Substitutions in an antibody Fv directed at the CBM21 domain of Rhizopus oryzae glucoamylase 1

The surface covered by the Fv on the starch-binding CBM21 domain of Rhizopus oryzae glucoamylase 1 consisted of several loops and their flanking strands, where isoleucine and tyrosine lay among lysines and small polar residues. All structures and outcomes described here were computed, and none came from an assay.

Target: ASIPSSASVQLDSYNYDGSTFSGKIYVKNIAYSKKVTVIYADGSDNWNNNGNTIAASYSAPISGSNYEYWTFSASINGIKEFYIKYEVSGKTYYDNNNSANYQVS

Starting Fv: VH: QVQLVQSGAEVKKPGASVKVSCKASGYTFTDYILNWVRQATGQGLEWMGWMDPGDGDTGYAQKFQGRVTMTRNTSISTAYMELSSLRSEDTAVYYCARQELSITYIPSVPFGVWGQGTTVTVSS VL: QSVLTQPPSVSAAPGQKVTISCSGSSSNFGKLYVYWYQQLPGTAPKLLIYSNNKRPSGIPDRFSGSKSGTSATLGITGLQTGDEADYYCGTDSDSLEEVAVFGGGTKLTVL

Computed backbone of the complex, before any changes:
């Protein structure tokens, strides 16, 4: 994907090779303290409230914009779909691909 | 030259509302988040909230949640802060400040350009 | 939430050096970046130091910042009467609820 025009969080890209799930996320630099979480359903489409999250980490600024890259990587034994949650400055933002979530083939 | 020019001083009674404007020039208004910070007489700086002129999104300090609204009009590059249900403790100078873009590998958000301030006096 | 503590005032003669301290109550203070703002009488704050020790363009090198342990320091050498101002430290907030935290300010008097 390309840098967002307004969304506070948006997936750039992901990869899943059957064991390693990784990707890059556009995050608007609203404040220093941020929490960015990938929330996923396993291969059986179960979301498991406590077990199916991946923390993303700050990676780099994007020059000339108020966006930055965050990245994630995890060993996952099956994933069917996911969305992204971004917490900052008392606000919570989601990228759920217009309610479709991101489908992992 | 980058500048933020604010509206003039206001005198209000308790219970009223005030709306302060902040006109930006010399840069692309929608590229930078604006913050509002106030300073009571003889006291320090207090962060009130942020507003992204690109989409109008906002976040407010909990102390002001429910009483403050931050908006903008992109066609005239102007941001607004409105504070309602005023009380004497709201007497302060109100500043808009531009949040700088990060150009290093540090996601810090310094306020590099400030408006001249707007004095709001709430007297009974 | 962090509380940033500064001395209420400092003074020194023209040409001398002064330091202004800023200490944080949060255990995360050592990982936070410190900013310094100068506020001349009757004017808006001006960013003086960011990211602990970096100066924006146009700020002379007689202004310096440092951070050691749980304390940060603004140093001013070659004091001038025009440096008489209030000086505020600030940090990015370590809370997901806020953006910025400011110290109470230090009044510098040049005698």
């Amino acid at each position: 994907a390309s840098i967002p025009s307004s969304a506070s969080v948006q997936l750039d890209s992901y990869n899943y090779d059957g064991s390693t799930f990784s990707g890059k996320i556009y995050v608007k630099n609203i404040a220093y303290s941020k929490k960015v979480t990938v929330i996923y359903a396993d291969g059986s489409d179960n979301w498991n409230n406590n077990g199916n999250t991946i923390a993303a980490s700050y990676s780099a600024p994007i020059s000339g914009s108020n966006y930055e890259y965050w990245t994630f990587s995890a060993s996952i034994n099956g994933i069917k779909e996911f969305y992204i949650k971004y917490e900052v400055s008392g606000k919570t933002y989601y990228d759920n691909n217009n309610s479709a979530n991101y489908q992992v083939s | 030259q980058v500048q933020l020019v604010q509206s003039g001083a206001e005198v209000k009674k308790p219970g009223a509302s005030v709306k302060v404007s902040c006109k930006a020039s010399g840069y692309t208004f929608t590229d930078y988040i604006l913050n509002w910070v106030r300073q009571a007489t003889g006291q320090g700086l207090e962060w009130m909230g942020w507003m992204d002129p690109g989409d109008g999104d906002t976040g407010y300090a909990q102390k002001f949640q429910g009483r403050v609204t931050m908006t903008r009009n992109t066609s005239i590059s102007t941001a607004y802060m409105e504070l309602s249900s005023l009380r004497s403790e709201d007497t302060a100078v109100y500043y808009c400040a531009r949040q700088e873009l990060s150009i290093t590998y540090i996601p810090s958000v310094p306020f590099g350009v400030w408006g001249q301030g707007t004095t709001v006096t709430v007297s009974s | 939430q962090s509380v940033l503590t500064q001395p209420p005032s400092v003074s020194a003669a023209p040409g001398q050096k002064v330091t202004i301290s800023c200490s944080g109550s949060s255990s995360n203070f050592g990982k936070l970046y410190v900013y310094w703002y100068q506020q001349l009488p009757g004017t808006a704050p001006k960013l003086l130091i960011y990211s602990n020790n970096k100066r924006p363009s146009g700020i002379p090198d007689r202004f310096s910042g440092s951070k050691s342990g749980t304390s940060a320091t603004l140093g001013i050498t070659g004091l001038q009467t025009g440096d008489e101002a209030d000086y505020y430290c600030g940090t990015d907030s370590d809370s997901l609820e806020e953006v910025a935290v400011f110290g109470g300010g230090t009044k510098l008097t040049v005698l």

Binder residues carry the prefix H: (heavy chain) or L: (light chain), and target residues have none. Numbering is sequential along each chain.

In the starting model, H:I33 and H:W50 packed against I30, while L:L32, L:Y33, L:D92 and H:P107 gathered around Y32. In CDR-H2, H:D52 and H:D55 formed salt bridges with K28, and H:D57 formed one with K91. L:L96 lay across S33, K34 and K35. Each variant was built on and compared with the current lead, initially this Fv.

H:D57L+L:S95H was predicted to be deleterious. H:D57 had paired with K91 and hydrogen-bonded to Y93, neither of which a leucine side chain can do, whereas L:S95 in CDR-L3 had only grazed S33. The variant could not be placed reliably on the target, so loss of the carboxylate was only a plausible cause.

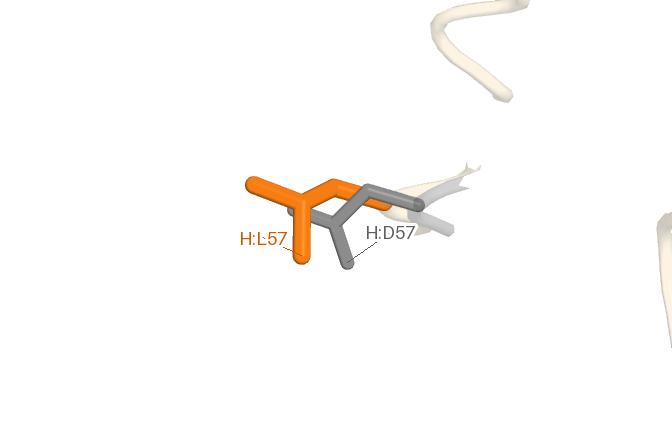
H:D57L is shown with the old binder overlaid on the new pose, old side chain gray and new orange, with no target residue (blue in other close-ups) near enough to draw. Throughout, dashed lines are the polar contacts of just the one model drawn; the discussion ignores those that don't recur across predictions.

H:G54Q+L:L32P was computed to be favorable and became the current lead. In CDR-H2, a glycine with no stable contact gave way to a glutamine that hydrogen-bonded to Y67 and the S5 backbone, although H:D55 lost its packing against S6. In CDR-L1, proline rested on Y32 as leucine had. The reach of the new amide may explain the gain, but neither substitution was tested alone.

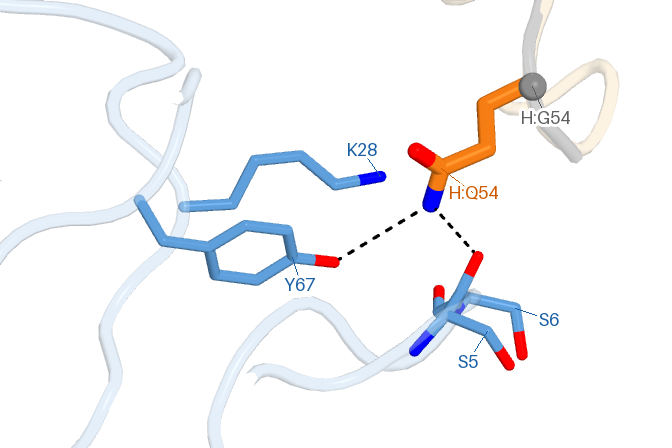
H:G54Q is shown with target S5, S6, K28 and Y67.

H:S108H+L:S93F was predicted to be neutral and was not kept. In CDR-H3, histidine packed against A31 and Y32, where serine had only brushed N29. L:F93 retained the backbone hydrogen bond to S33, and its two following neighbors also bonded to S33, while H:Q99 lost its bond to the I30 backbone. The added contacts brought no net benefit.

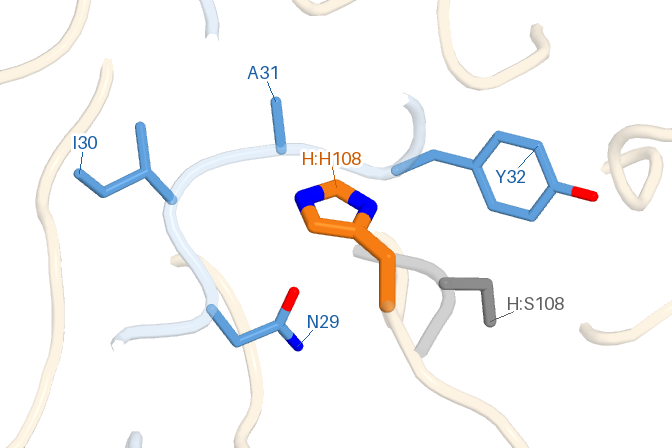
H:S108H is shown with target N29, I30, A31 and Y32.

H:T58D+H:Q99V was probably inferior by the score, and the current lead stood. H:D58 bonded to K91 through its backbone, just as threonine had. Valine in CDR-H3 could not replace the hydrogen bonds from H:Q99 to the N29 and I30 backbone, and H:L101 came away from G64 and N66. These losses may have outweighed new CDR-H1 contacts with K28 and N66.

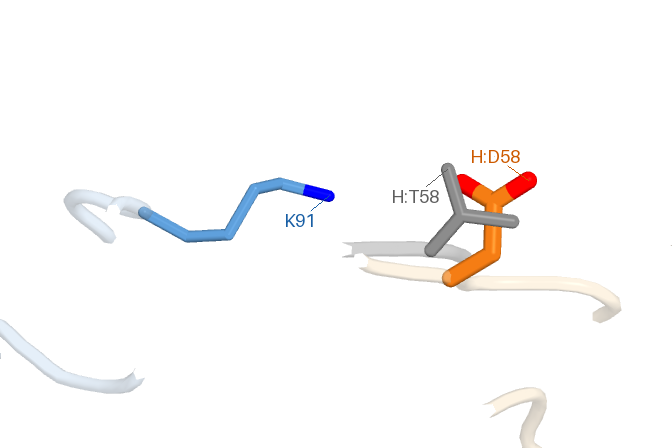
H:T58D is shown with target K91.

The predicted effect of H:Y105L+L:D92W was probably negative, and both were dropped. In CDR-H3, tyrosine had only skimmed Y58 and P61, whereas leucine packed against A60 and made a backbone hydrogen bond to Y58. Tryptophan in CDR-L3 added A31 to the existing Y32 contact, but L:S93 and L:L96 lost contacts with S33, and L:V99 with A31. The bulky indole may have unseated its own loop.

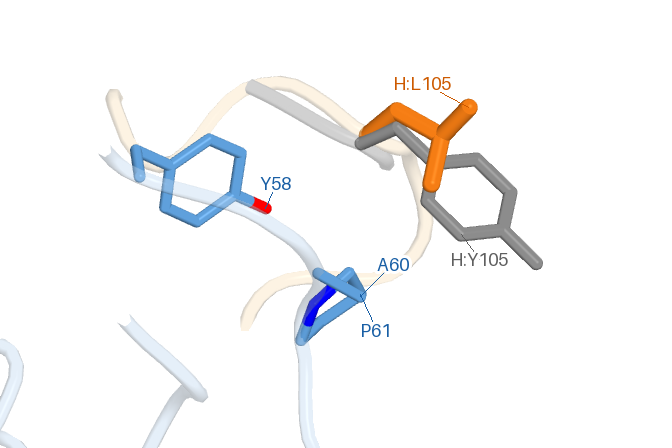
H:Y105L is shown with target Y58, A60 and P61.

L:K31T+L:A100I was expected to help slightly and was carried forward. In CDR-L1, threonine packed against Y32, where lysine had made no lasting contact. A short, branched side chain may settle against the ring more readily than a long, flexible one. Neither residue at L:100 engaged the target steadily, though an indirect contribution remained possible.

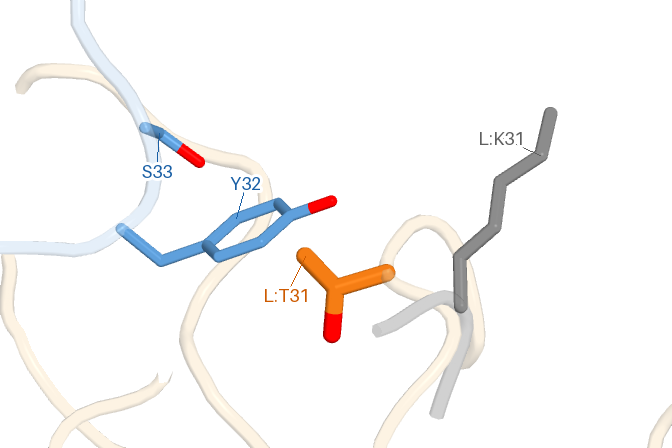
L:K31T is shown with target Y32 and S33.

L:S93G+L:E97D, both in CDR-L3, was computed to be unfavorable and was discarded. Glycine preserved the backbone bond to S33, and aspartate grazed G90 where glutamate had grazed S89 and G90. L:L96 lost its packing against S33, while L:V99 gained S89 and H:S102 gained P61. These small shifts did not clearly explain the result.

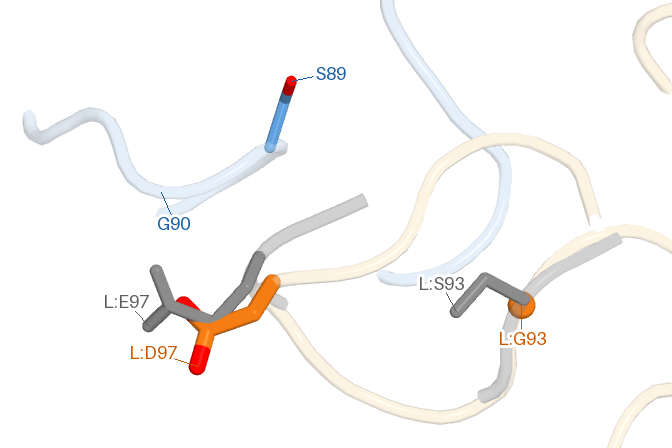
L:S93G+L:E97D is shown with target S89 and G90.

H:L34I+H:S102G+H:I106G+H:P110Y was predicted to be beneficial and became the current lead. H:34 in CDR-H1 and H:110 in CDR-H3 had no stable target contact before or after, and the two CDR-H3 glycines touched the target as lightly as their predecessors. H:S108 gained a backbone bond to N29, and H:Q99 lost its bond to I30. Direct contacts offered little explanation, although altered loop conformation was a possibility.

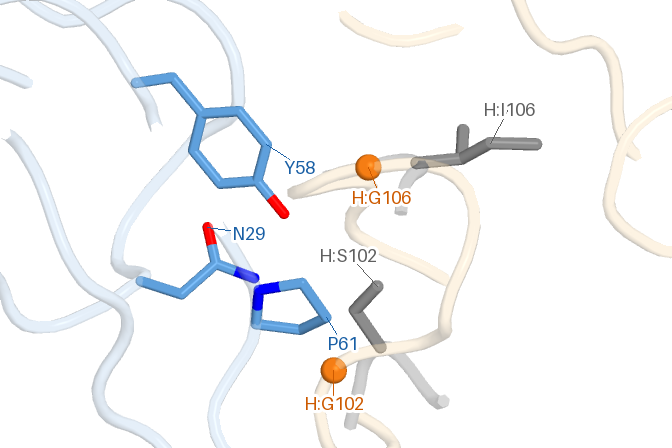
H:S102G+H:I106G is shown with target N29, Y58 and P61.

H:D57F+H:T58D+L:T31V+L:E97T was expected to hurt greatly and was rejected. Phenylalanine still packed against Y93 but gave up the hydrogen bond to it and the salt bridge to K91. The adjacent H:D58 did not take over that bridge, keeping only its backbone bond. Both light-chain replacements contacted the target as before. Together with the H:D57L variant, this suggested a need for the carboxylate at H:57, without isolating it.

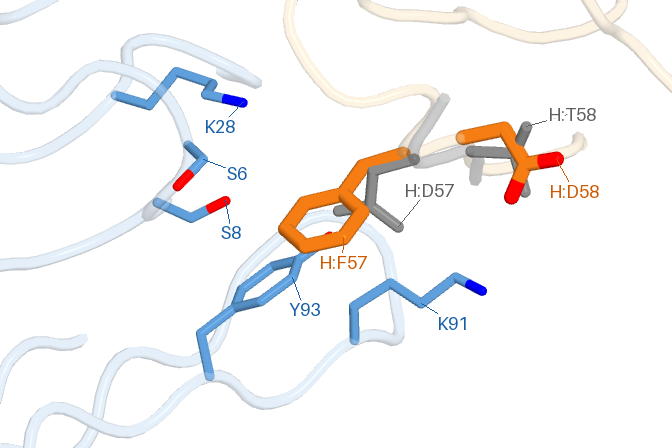
H:D57F+H:T58D is shown with target S6, S8, K28, K91 and Y93.

H:I103D+L:N52D+L:S93G was superior by the score and was adopted. In CDR-H3, isoleucine had brushed P61, and aspartate brushed Y58 and P61. L:52 in CDR-L2 remained without stable contact. L:G93 kept the backbone bond to S33, while L:L96 gained packing against E87 and L:V99 against S89, perhaps reflecting a better-seated CDR-L3. Because L:S93G had also appeared in an unfavorable variant, it could not be credited alone.

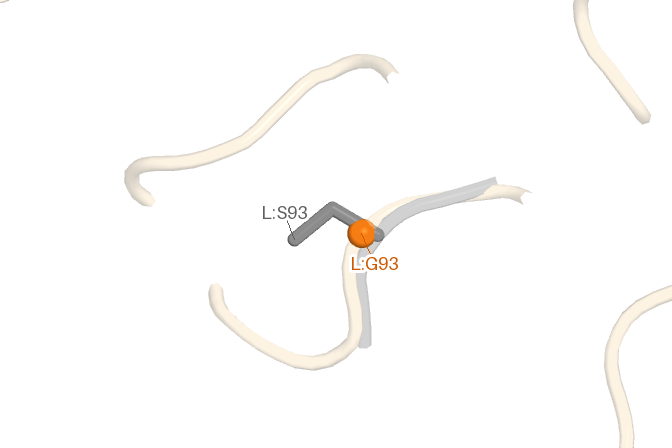
L:S93G is shown, with no target residue near enough to draw.

H:T58D+L:T31Y was computed to be about neutral, leaving the current lead in place. This time H:D58 added a salt bridge to its backbone bond with K91. L:Y31 packed against Y32 as threonine had and added a backbone hydrogen bond to it, while L:V99 lost S89. With H:D57 already paired to K91, a second acid may have had little to offer.

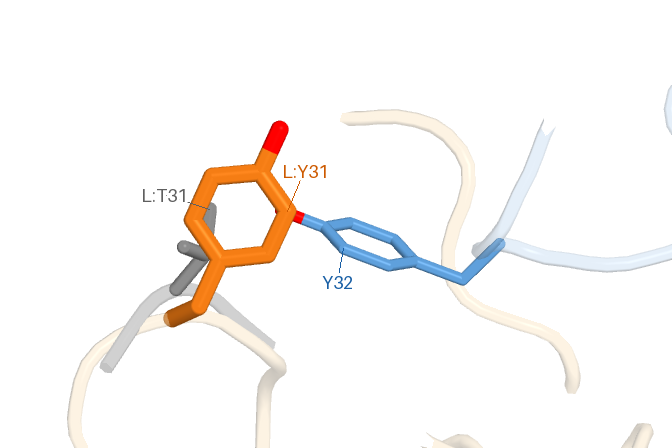
L:T31Y is shown with target Y32.

For H:Q54E+H:L101G+H:G102Q+L:V99P, the predicted effect was strongly negative. Glutamate, which lacks the hydrogen-bond donor of glutamine, lay against S5 and S6 without the bonds to S5 and Y67. Glycine at H:101 removed the leucine that had covered G64, S65 and N66, and L:P99 kept A31 but lost S89. H:Q102 replaced glancing contacts with packing against N29 and P61 and hydrogen bonds to S65 and E68, apparently too little to compensate. None was retained.

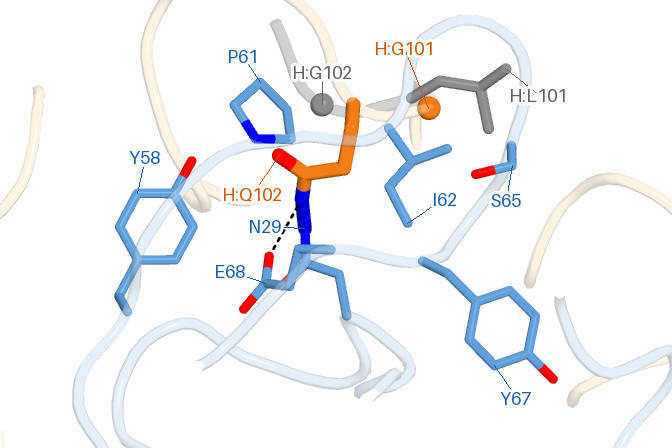
H:L101G+H:G102Q is shown with target N29, Y58, P61, I62, S65, Y67 and E68.

L:D92Y+L:L96D was predicted to be deleterious and was set aside. Tyrosine maintained the contact with Y32. L:L96 had packed against S33, K34, K35 and E87 and made backbone bonds with S89 and G90, of which aspartate kept only the G90 bond. Despite the nearby lysines, this site seemed to suit a nonpolar side chain, perhaps one lying along their aliphatic stems. L:G93 also lost its bond to S33.

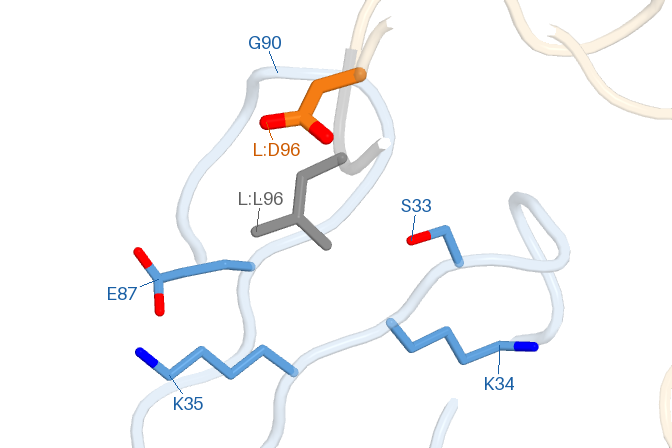
L:L96D is shown with target S33, K34, K35, E87 and G90.

L:D92L+L:G93Q was far inferior by the score. Leucine still packed against Y32, but glutamine only skimmed Y32 and S33, and the backbone bond from L:93 to S33 disappeared. The H:P107 bond to N29 and the L:V99 contact with S89 were also lost, although H:S108 bonded to N29 and H:W50 packed against S89. Larger side chains at both positions may have distorted CDR-L3.

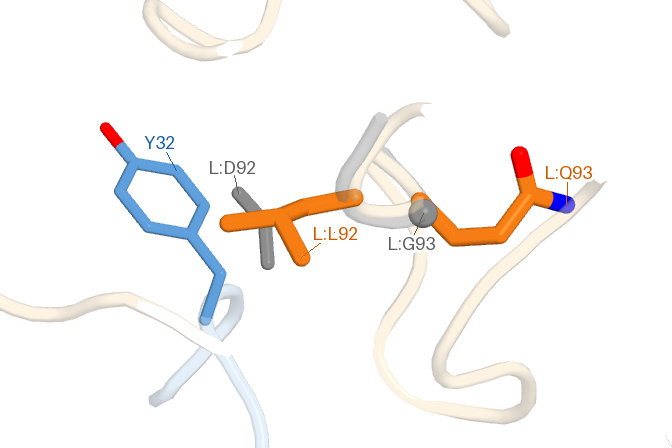
L:D92L+L:G93Q is shown with target Y32.

The best design overall combined H:L34I+H:G54Q+H:S102G+H:I103D+H:I106G+H:P110Y with L:K31T+L:L32P+L:N52D+L:S93G+L:A100I. It was computed to be far superior to the starting Fv, and its interface was modelled with confidence.

Final Fv: VH: QVQLVQSGAEVKKPGASVKVSCKASGYTFTDYIINWVRQATGQGLEWMGWMDPQDGDTGYAQKFQGRVTMTRNTSISTAYMELSSLRSEDTAVYYCARQELGDTYGPSVYFGVWGQGTTVTVSS VL: QSVLTQPPSVSAAPGQKVTISCSGSSSNFGTPYVYWYQQLPGTAPKLLIYSDNKRPSGIPDRFSGSKSGTSATLGITGLQTGDEADYYCGTDGDSLEEVIVFGGGTKLTVL

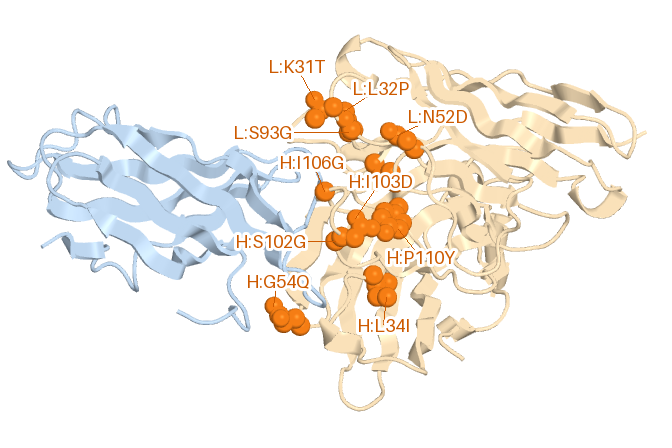
The final complex is shown with the target pale blue, the binder pale orange and side chains differing from the start as orange spheres.

Taken together, and allowing that no substitution was tested singly, the predictions favored a polar, acidic CDR-H2: aspartate at H:57 for K91 and Y93, and glutamine at H:54 for S5 and Y67. The aspartates at H:52 and H:55 facing K28, and the hydrophobic H:I33 and H:W50 on I30, also carried the interface but were never varied. In CDR-H3, the predictions favored leucine at H:101 over the G64 to N66 loop and probably glutamine at H:99 for the N29 backbone, with H:P107 resting on Y32 and Y58.

On the light chain, they favored compact residues around Y32 (L:T31, L:P32 and L:D92), although tyrosine was tolerated at L:31. They also favored a backbone at L:93 able to bond to S33, and aliphatic side chains at L:96 and L:99. The changes to avoid, by these predictions, were hydrophobic replacements of H:D57, larger hydrophobic or aromatic residues at L:92, an acid at L:96 and removal of the H:101 side chain. Variants adding contacts at H:58 or H:108 brought no predicted gain.